Redesigning a minibinder against bacterial thioredoxin

The target is a bacterial thioredoxin, a small redox protein that reduces disulfide bonds in other proteins. The binder is an 86-residue minibinder. All structures and binding outcomes here are computed rather than measured, and they may be mistaken.

Target sequence: MALEVTDASFASDIIESGKPAMVDFWAVWCGPCRMVGPVVEELATEYQGKAVIGKVDVDTNQEVAAKYGIRNIPTILFFKDGEVVDKVVGVVPKEQLVEKLNAIL

Starting binder sequence: SMFNFLHSVIFRFLKKEGIDVPEKVLYEVMEKFRFSLFLMQQAGEPKDFIYRTFFQLVYRRLAKKLGLKPLTKELTEKFMKFQRKQ

Predicted complex (target, then binder):
Amino acid sequence: MALEVTDASFASDIIESGKPAMVDFWAVWCGPCRMVGPVVEELATEYQGKAVIGKVDVDTNQEVAAKYGIRNIPTILFFKDGEVVDKVVGVVPKEQLVEKLNAIL
Amino acid sequence: SMFNFLHSVIFRFLKKEGIDVPEKVLYEVMEKFRFSLFLMQQAGEPKDFIYRTFFQLVYRRLAKKLGLKPLTKELTEKFMKFQRKQ
Repeated sequence: MALEVTDASFASDIIESGKPAMVDFWAVWCGPCRMVGPVVEELATEYQGKAVIGKVDVDTNQEVAAKYGIRNIPTILFFKDGEVVDKVVGVVPKEQLVEKLNAIL
Repeated sequence: SMFNFLHSVIFRFLKKEGIDVPEKVLYEVMEKFRFSLFLMQQAGEPKDFIYRTFFQLVYRRLAKKLGLKPLTKELTEKFMKFQRKQ
């Protein structure tokens, strides 16, 4: 299952994890976000132990969303060594996310 | 601004419904959703959708914070009717 990440846990869950990460920024009211969510859950299972696959609800975690300049949702950020190294805005095929994840392993 | 309009109209609506929320507490709760409001506007959502969704986000948080009655469809529709007259 994708890790529920909050303003309070972001540093320990993502930045300090020692692993590359993919983080999905979403909200309940966001129609396109509901298309991305199942794909993110699949990747969480497939990359268990290899990468941290997380999700951030922007309605309740606005500090992290603001820190990373989220201006649209869904947005997926890719982290390596505690830094953002790639970004996807909107709905994209699972294969594109896989390609980007493999590039940061 | 849309935030200021929503603050005024939600405060007046809650008062009309007999739901006692201090104006300062409403403002503080609304501040927690200012970014959500921004994102809905960026997505190009219609104003009715934004007003409805923002009201629901704010009311649910107020209800949790102050022990108010749970949000109902009826209360949401009353709010939508009220704000349209403003």

The site on the target is made mostly of loops, which supply Trp29, Val58, Asp59, Thr60 and the stretch from Ile70 to Ile73. A helix adds Gln62, Ala65 and Ala66. The starting binder meets this surface with Phe35, Ser36, Phe38, Leu39 and Met40 from its second helix, and with Phe49, Thr53 and Leu57 from its third. Each mutant is made from, and compared with, the best design so far, called the parent. Every change is in the binder.

Mutant 1. The change is phenylalanine 33 to leucine, in the second helix, where the ring only grazes the target's Asp59. Predicted affinity is about the same, and the starting design remains the parent. Leu33 brushes the target's Asp59 and Gln62, while the binder's Arg61 gains a hydrogen bond to the Asp59 backbone. This position probably lies too near the edge of the interface for a swap of hydrophobic side chains to matter much by itself.

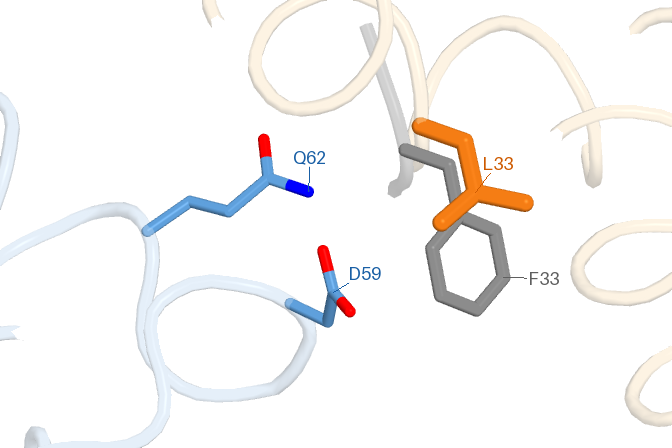
Phenylalanine 33 to leucine beside Asp59 and Gln62, with the old side chain in gray, the new one in orange and the target's residues in blue. Each close-up shows one of several predicted models, with close polar atoms joined by dashes; the description keeps to bonds found in a majority of the models.

Mutant 2. Phenylalanine 38, which rests against the target's Arg71 from the second helix, is changed to glutamate. The mutant is a far poorer predicted binder and is dropped. It yields no reliable model of the complex, so its contacts are unknown. A salt bridge to arginine looks attractive on paper, but the ring probably offers something a carboxylate cannot: a broad face for the arginine's aliphatic chain and flat guanidinium group.

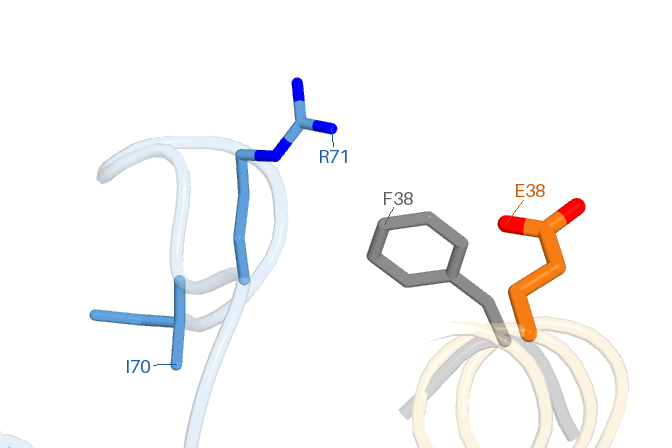
Phenylalanine 38 to glutamate, with the target's Ile70 and Arg71.

Mutant 3. The change is phenylalanine 35 to tyrosine, at a second-helix position that packs against the target's Gln62, Ala65 and Ile70. The modelled interface improves, and this mutant becomes the parent. Tyr35 lies against Gln62, Ala65 and Ala66, hydrogen bonds to the backbone of Ala65 and Ile70, and uses its own backbone to bond with Gln62. The hydroxyl likely helps by reaching main-chain polar groups while the ring continues to cover the helix surface.

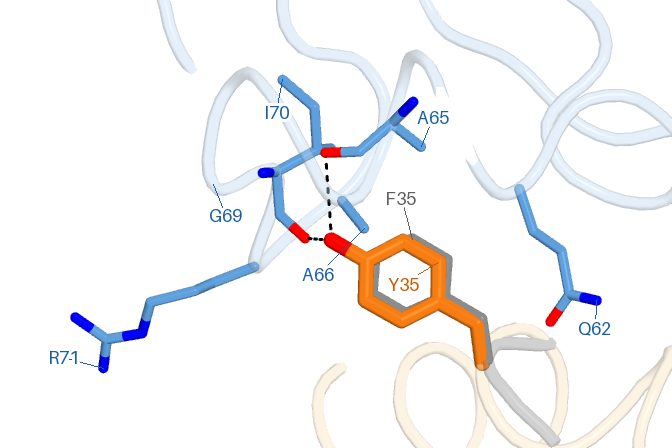
Phenylalanine 35 to tyrosine, among the target's Gln62, Ala65, Ala66 and Ile70.

Mutant 4. Tyrosine 35, with its packing on the target helix and its bonds to the backbone of Ala65 and Ile70, is changed to tryptophan. Predicted affinity is lower, so tyrosine stays. Trp35 keeps the packing and the bonds to Gln62 and Ile70 but loses the one to Ala65. The binder's Glu31 gains a backbone hydrogen bond to Gln62, which does not make up the difference. The bulkier indole may fit this surface less comfortably.

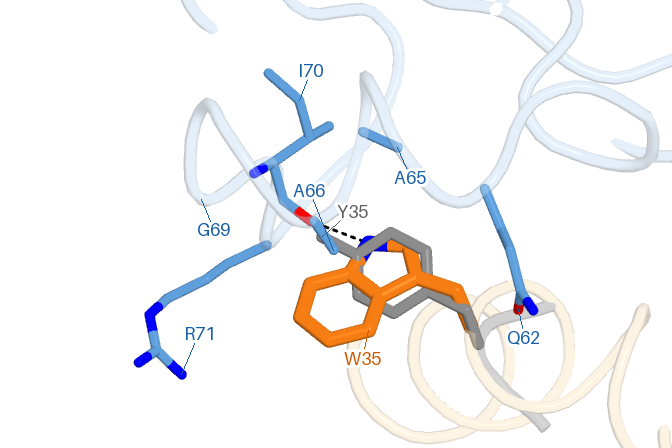
Tyrosine 35 to tryptophan, with the target's Gln62, Ala65, Ala66 and Ile70.

Mutant 5. Methionine 40 to isoleucine alters a second-helix residue that leans on the target's Trp29. The change is predicted to strengthen binding and is carried forward alongside Tyr35. Ile40 leans on the same tryptophan, so the contacts alone do not explain the gain. One possibility is that a compact, branched side chain gives up less freedom than flexible methionine when it settles against the indole.

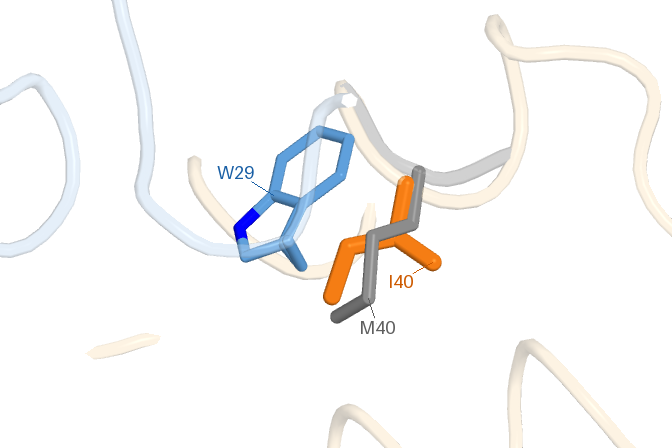
Methionine 40 to isoleucine, next to the target's Trp29.

Mutant 6. The change is serine 36 to threonine, in the second helix, where the serine hydrogen bonds to the target's Asp59. The modelled interface deteriorates sharply, and the parent keeps serine. Thr36 still bonds to Asp59, so a missing hydrogen bond is not the explanation. The added methyl group may crowd a tight spot, or branching at the beta carbon may strain the helix here.

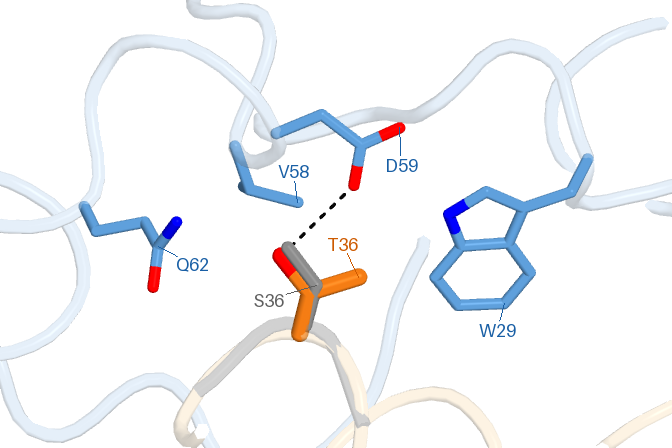
Serine 36 to threonine, with the target's Trp29, Val58, Asp59 and Gln62.

Mutant 7. Phenylalanine 38, the ring against the target's Arg71, is changed to asparagine. Predicted affinity is much lower, and the change is discarded. Asn38 makes no lasting contact with the target. Together with the glutamate mutant, this suggests that a smaller polar side chain, charged or neutral, cannot replace the surface that the ring presents to Arg71.

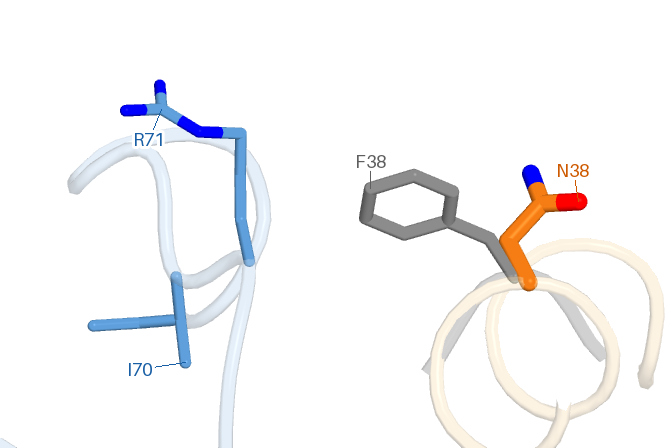
Phenylalanine 38 to asparagine, near the target's Ile70 and Arg71.

Mutant 8. The change is leucine 39 to phenylalanine. This second-helix leucine sits among the target's Trp29, Val58 and Arg71, bridging separate loops of the site. The result is a much poorer predicted binder, and the parent stands. The complex cannot be modelled with confidence. Since phenylalanine is also hydrophobic, the likely problem is shape, with a rigid ring too large for the space between the loops.

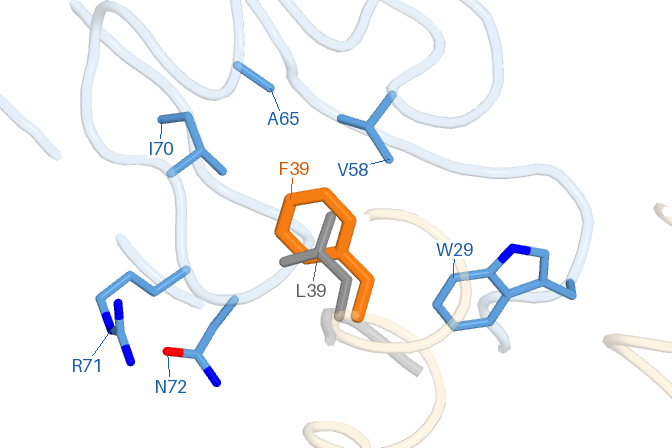
Leucine 39 to phenylalanine, surrounded by the target's Trp29, Val58, Ile70 and Arg71.

Mutant 9. Leucine 39 to isoleucine keeps the size of the side chain that touches the target's Trp29, Val58 and Arg71, but moves its branch point. This is predicted to weaken binding greatly and is not kept. Ile39 still meets Trp29 and Val58, and it touches Ile73 in place of Arg71. Elsewhere in the binder, Gln42 comes to rest on Arg71, and Tyr35 loses its bond to the Ala65 backbone. Branching close to the main chain seems to alter how the helix seats on the target.

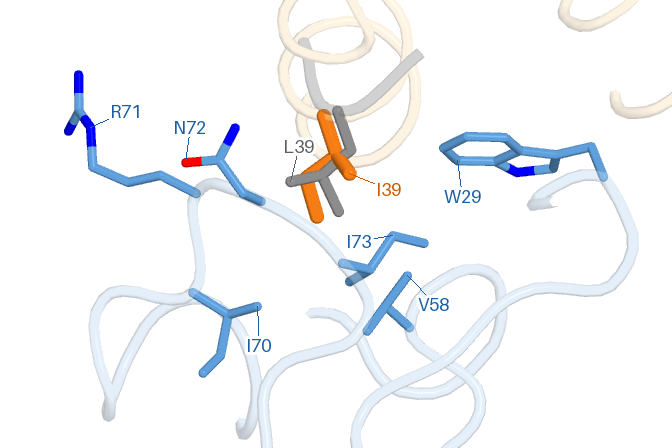
Leucine 39 to isoleucine, with the target's Trp29, Val58, Arg71 and Ile73.

Mutant 10. Leucine 39, lodged among the target's Trp29, Val58 and Arg71, is changed to valine. Predicted affinity is far lower, and leucine is retained. No trustworthy bound arrangement emerges. Valine shares isoleucine's early branch and has less reach, so it probably leaves the space underfilled. With larger, equal-sized and smaller replacements all faring badly, the position appears to need leucine's particular shape.

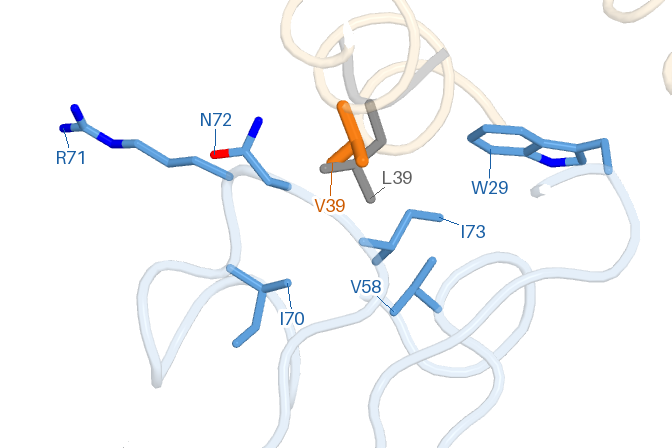
Leucine 39 to valine, with the target's Trp29, Val58, Arg71 and Ile73.

Mutant 11. The change is tyrosine 35 to methionine, removing the ring that covers the target's Gln62, Ala65 and Ala66 and the hydroxyl that reaches the target backbone. The modelled interface is about as good as before, and the parent keeps Tyr35. Met35 preserves the packing and the main-chain bond to Gln62, but not the bonds to Ala65 and Ile70. Meanwhile the binder's Ser36 gains a hydrogen bond to Gln62, and its Leu39 extends to Ile70 and Asn72. These gains may offset the loss, suggesting that tyrosine's hydrogen bonds are only one way to use this position.

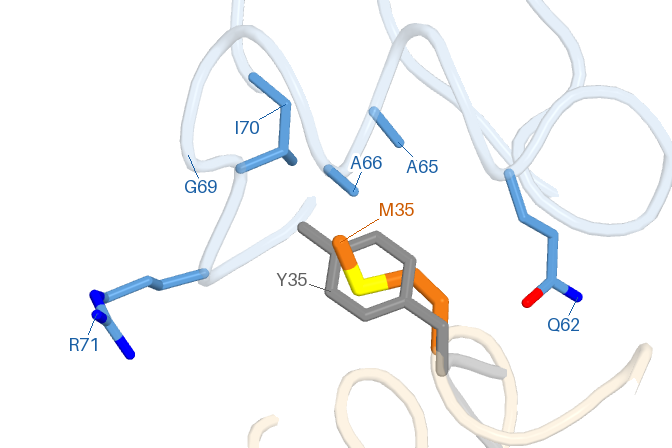
Tyrosine 35 to methionine, against the target's Gln62, Ala65, Ala66 and Ile70.

Mutant 12. Two changes come together in the third helix: leucine 57 to lysine and arginine 61 to phenylalanine. Leu57 packs against the target's Asp59, whereas Arg61 has no consistent target contact in this parent. The pair is predicted to weaken binding severely, and both are dropped. There is no dependable model of the complex, and the effects cannot be separated. Lysine may disrupt useful nonpolar packing despite the nearby acid, or phenylalanine may remove a helpful positive charge.

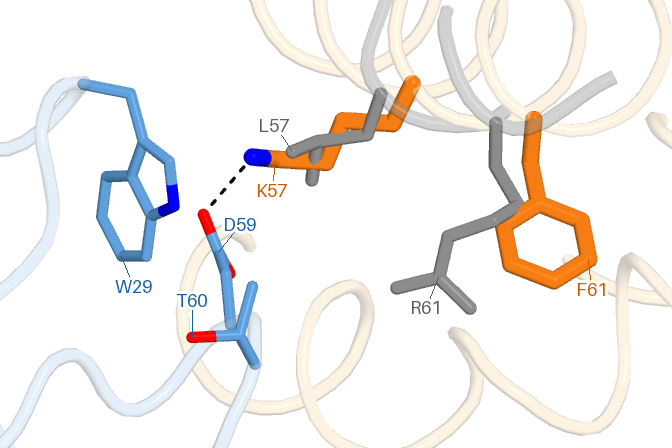
Leucine 57 to lysine and arginine 61 to phenylalanine, with the target's Trp29, Asp59 and Thr60.

Mutant 13. This mutant combines phenylalanine 33 to leucine with tyrosine 35 to isoleucine. Phe33 skims the target's Asp59 and Gln62, while Tyr35 packs along the target helix and bonds to Gln62, Ala65 and Ile70. It is a better predicted binder and becomes the parent, carrying Leu33, Ile35 and Ile40. Leu33 remains peripheral, and Ile35 keeps only the packing and backbone bond with Gln62. The binder's Ser36 gains a bond to Gln62 and its Leu39 reaches Ile70 and Asn72, though its Lys32 loses a backbone bond to Gln62. A slimmer residue 35 may let its neighbours settle closer, but methionine brings the same new contacts without a gain, so they are not the whole explanation. Leu33 alone makes little difference in the starting design, and Ile35 is untested alone, so neither can take sole credit.

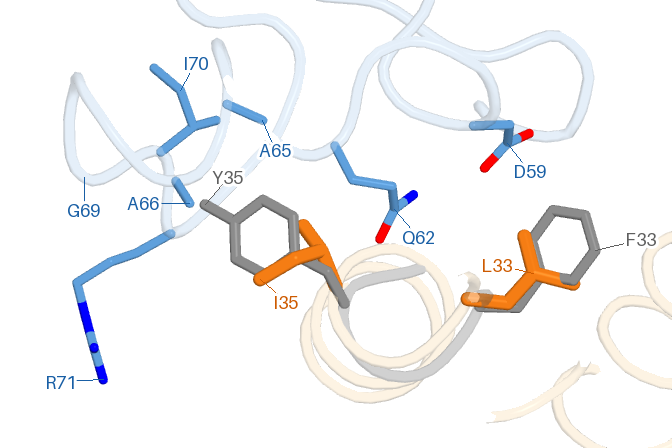
Phenylalanine 33 to leucine and tyrosine 35 to isoleucine, with the target's Asp59, Gln62, Ala65 and Ile70.

Mutant 14. The changes are serine 36 to glycine and isoleucine 40 to methionine. Ser36 now hydrogen bonds to the target's Asp59 and Gln62, and Ile40 lies against Trp29. The modelled interface deteriorates badly, leaving the parent as it is. No convincing complex is obtained. Methionine is already the less favored residue at 40, and glycine both removes the hydroxyl and tends to loosen helices. Each could contribute, in proportions this mutant cannot reveal.

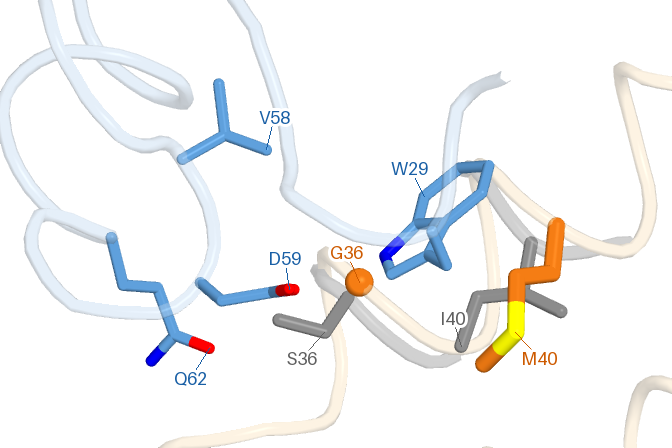
Serine 36 to glycine and isoleucine 40 to methionine, with the target's Trp29, Val58, Asp59 and Gln62.

Mutant 15. Serine 36, the hydrogen-bond partner of the target's Asp59 and Gln62, is changed to glutamate. The mutant is a far poorer predicted binder and is set aside. Its placement on the target is too uncertain to read contacts from. Glutamate would bring a negative charge next to Asp59, and more bulk to a position where even threonine seems too large.

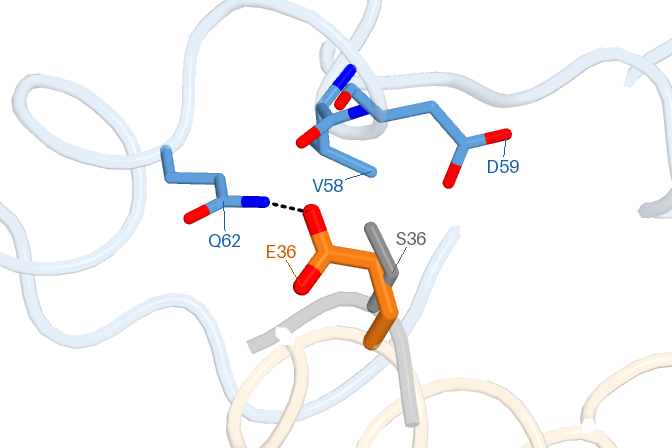
Serine 36 to glutamate, beside the target's Val58, Asp59 and Gln62.

Mutant 16. Isoleucine 40 to tyrosine is paired with glutamine 42 to histidine, both in the second helix. Ile40 packs against the target's Trp29, and Gln42 lightly touches Arg71 and Asn72. Predicted affinity is much lower, so neither change is kept. The bound structure cannot be predicted reliably. Tyrosine may be too bulky for the space beside Trp29, but the histidine could also be responsible.

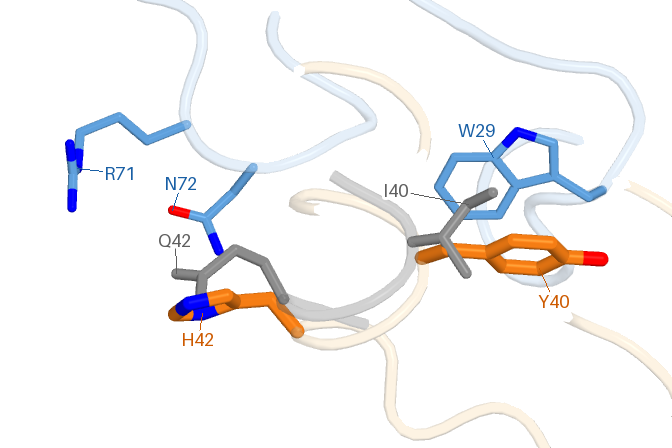
Isoleucine 40 to tyrosine and glutamine 42 to histidine, with the target's Trp29, Arg71 and Asn72.

Mutant 17. The change is threonine 53 to isoleucine, at a third-helix position that touches the target's Trp29. Predicted affinity is essentially unchanged, and the parent retains threonine. Ile53 also touches Trp29, while the binder's Phe49 loses its contact with that ring. The larger side chain may simply take over packing that Phe49 supplies, and the threonine hydroxyl appears dispensable.

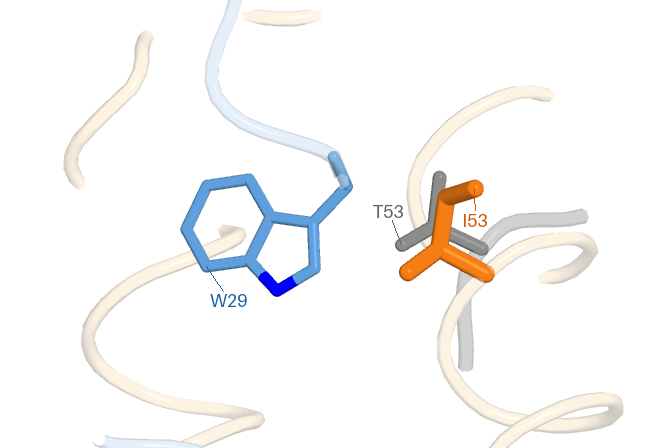
Threonine 53 to isoleucine, against the target's Trp29.

Mutant 18. Leucine 57, which lies against the target's Asp59 from the third helix, is changed to glutamine. This is predicted to weaken binding substantially, and the parent is unchanged. Gln57 rests on Trp29 instead of Asp59, and the binder's Phe49 no longer reaches Trp29. Leucine probably helps hold the third helix in place through nonpolar packing, even though its target neighbour is charged. That would also fit the poor showing of the mutant containing Lys57.

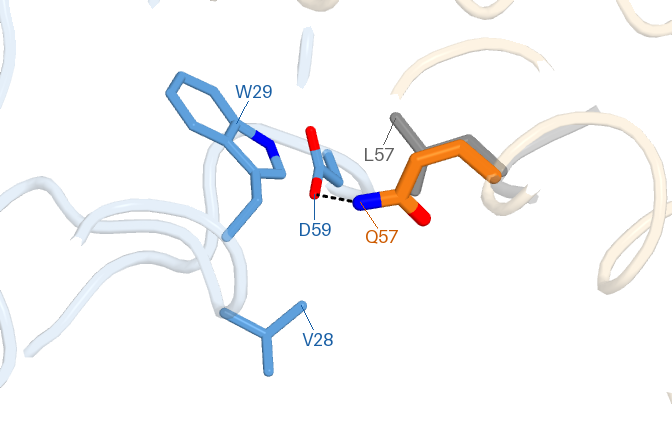
Leucine 57 to glutamine, with the target's Val28, Trp29 and Asp59.

The best design overall is mutant 13, which differs from the start by phenylalanine 33 to leucine, phenylalanine 35 to isoleucine and methionine 40 to isoleucine. It is a far better predicted binder than the starting design, and its interface is modelled with confidence.

Final binder sequence: SMFNFLHSVIFRFLKKEGIDVPEKVLYEVMEKLRISLFLIQQAGEPKDFIYRTFFQLVYRRLAKKLGLKPLTKELTEKFMKFQRKQ

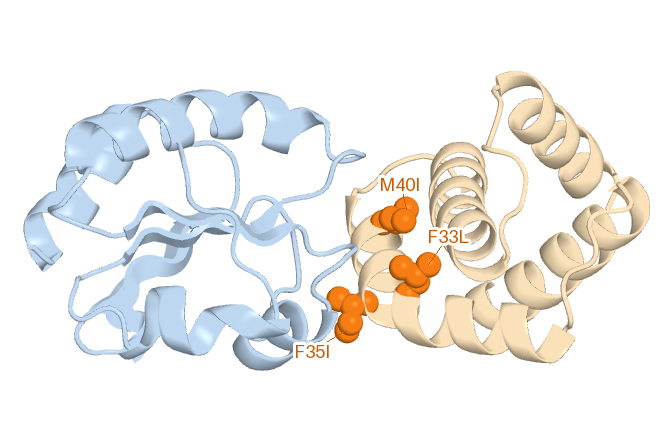
The whole final complex, with the target in pale blue, the binder in pale orange and the side chains that differ from the start as orange spheres.

Against this target, the predictions favor a closely fitted hydrophobic core with a small polar residue beside it. The binder's Leu39 is central, touching the target's Trp29, Val58, Ile70, Arg71 and Asn72, and no tested substitute approaches it. Position 36 favors serine, small and able to hydrogen bond with Asp59 and Gln62. Position 38 favors phenylalanine against Arg71, and position 57 favors leucine against Asp59, near the backbone bond made by the binder's Arg61. The target's Trp29 is covered by the binder's residues 40, 49 and 53, with isoleucine preferred to methionine at 40 and either threonine or isoleucine acceptable at 53. Position 35, facing Gln62, is more forgiving: tyrosine and methionine do about equally well, and isoleucine does best in the company of Leu33.

The predictions argue against tryptophan at 35, added bulk or negative charge at 36, and a ring or beta-branched side chain at 39. They also disfavor trading the nonpolar residues at 38 and 57 for polar ones merely because the target residue opposite is charged.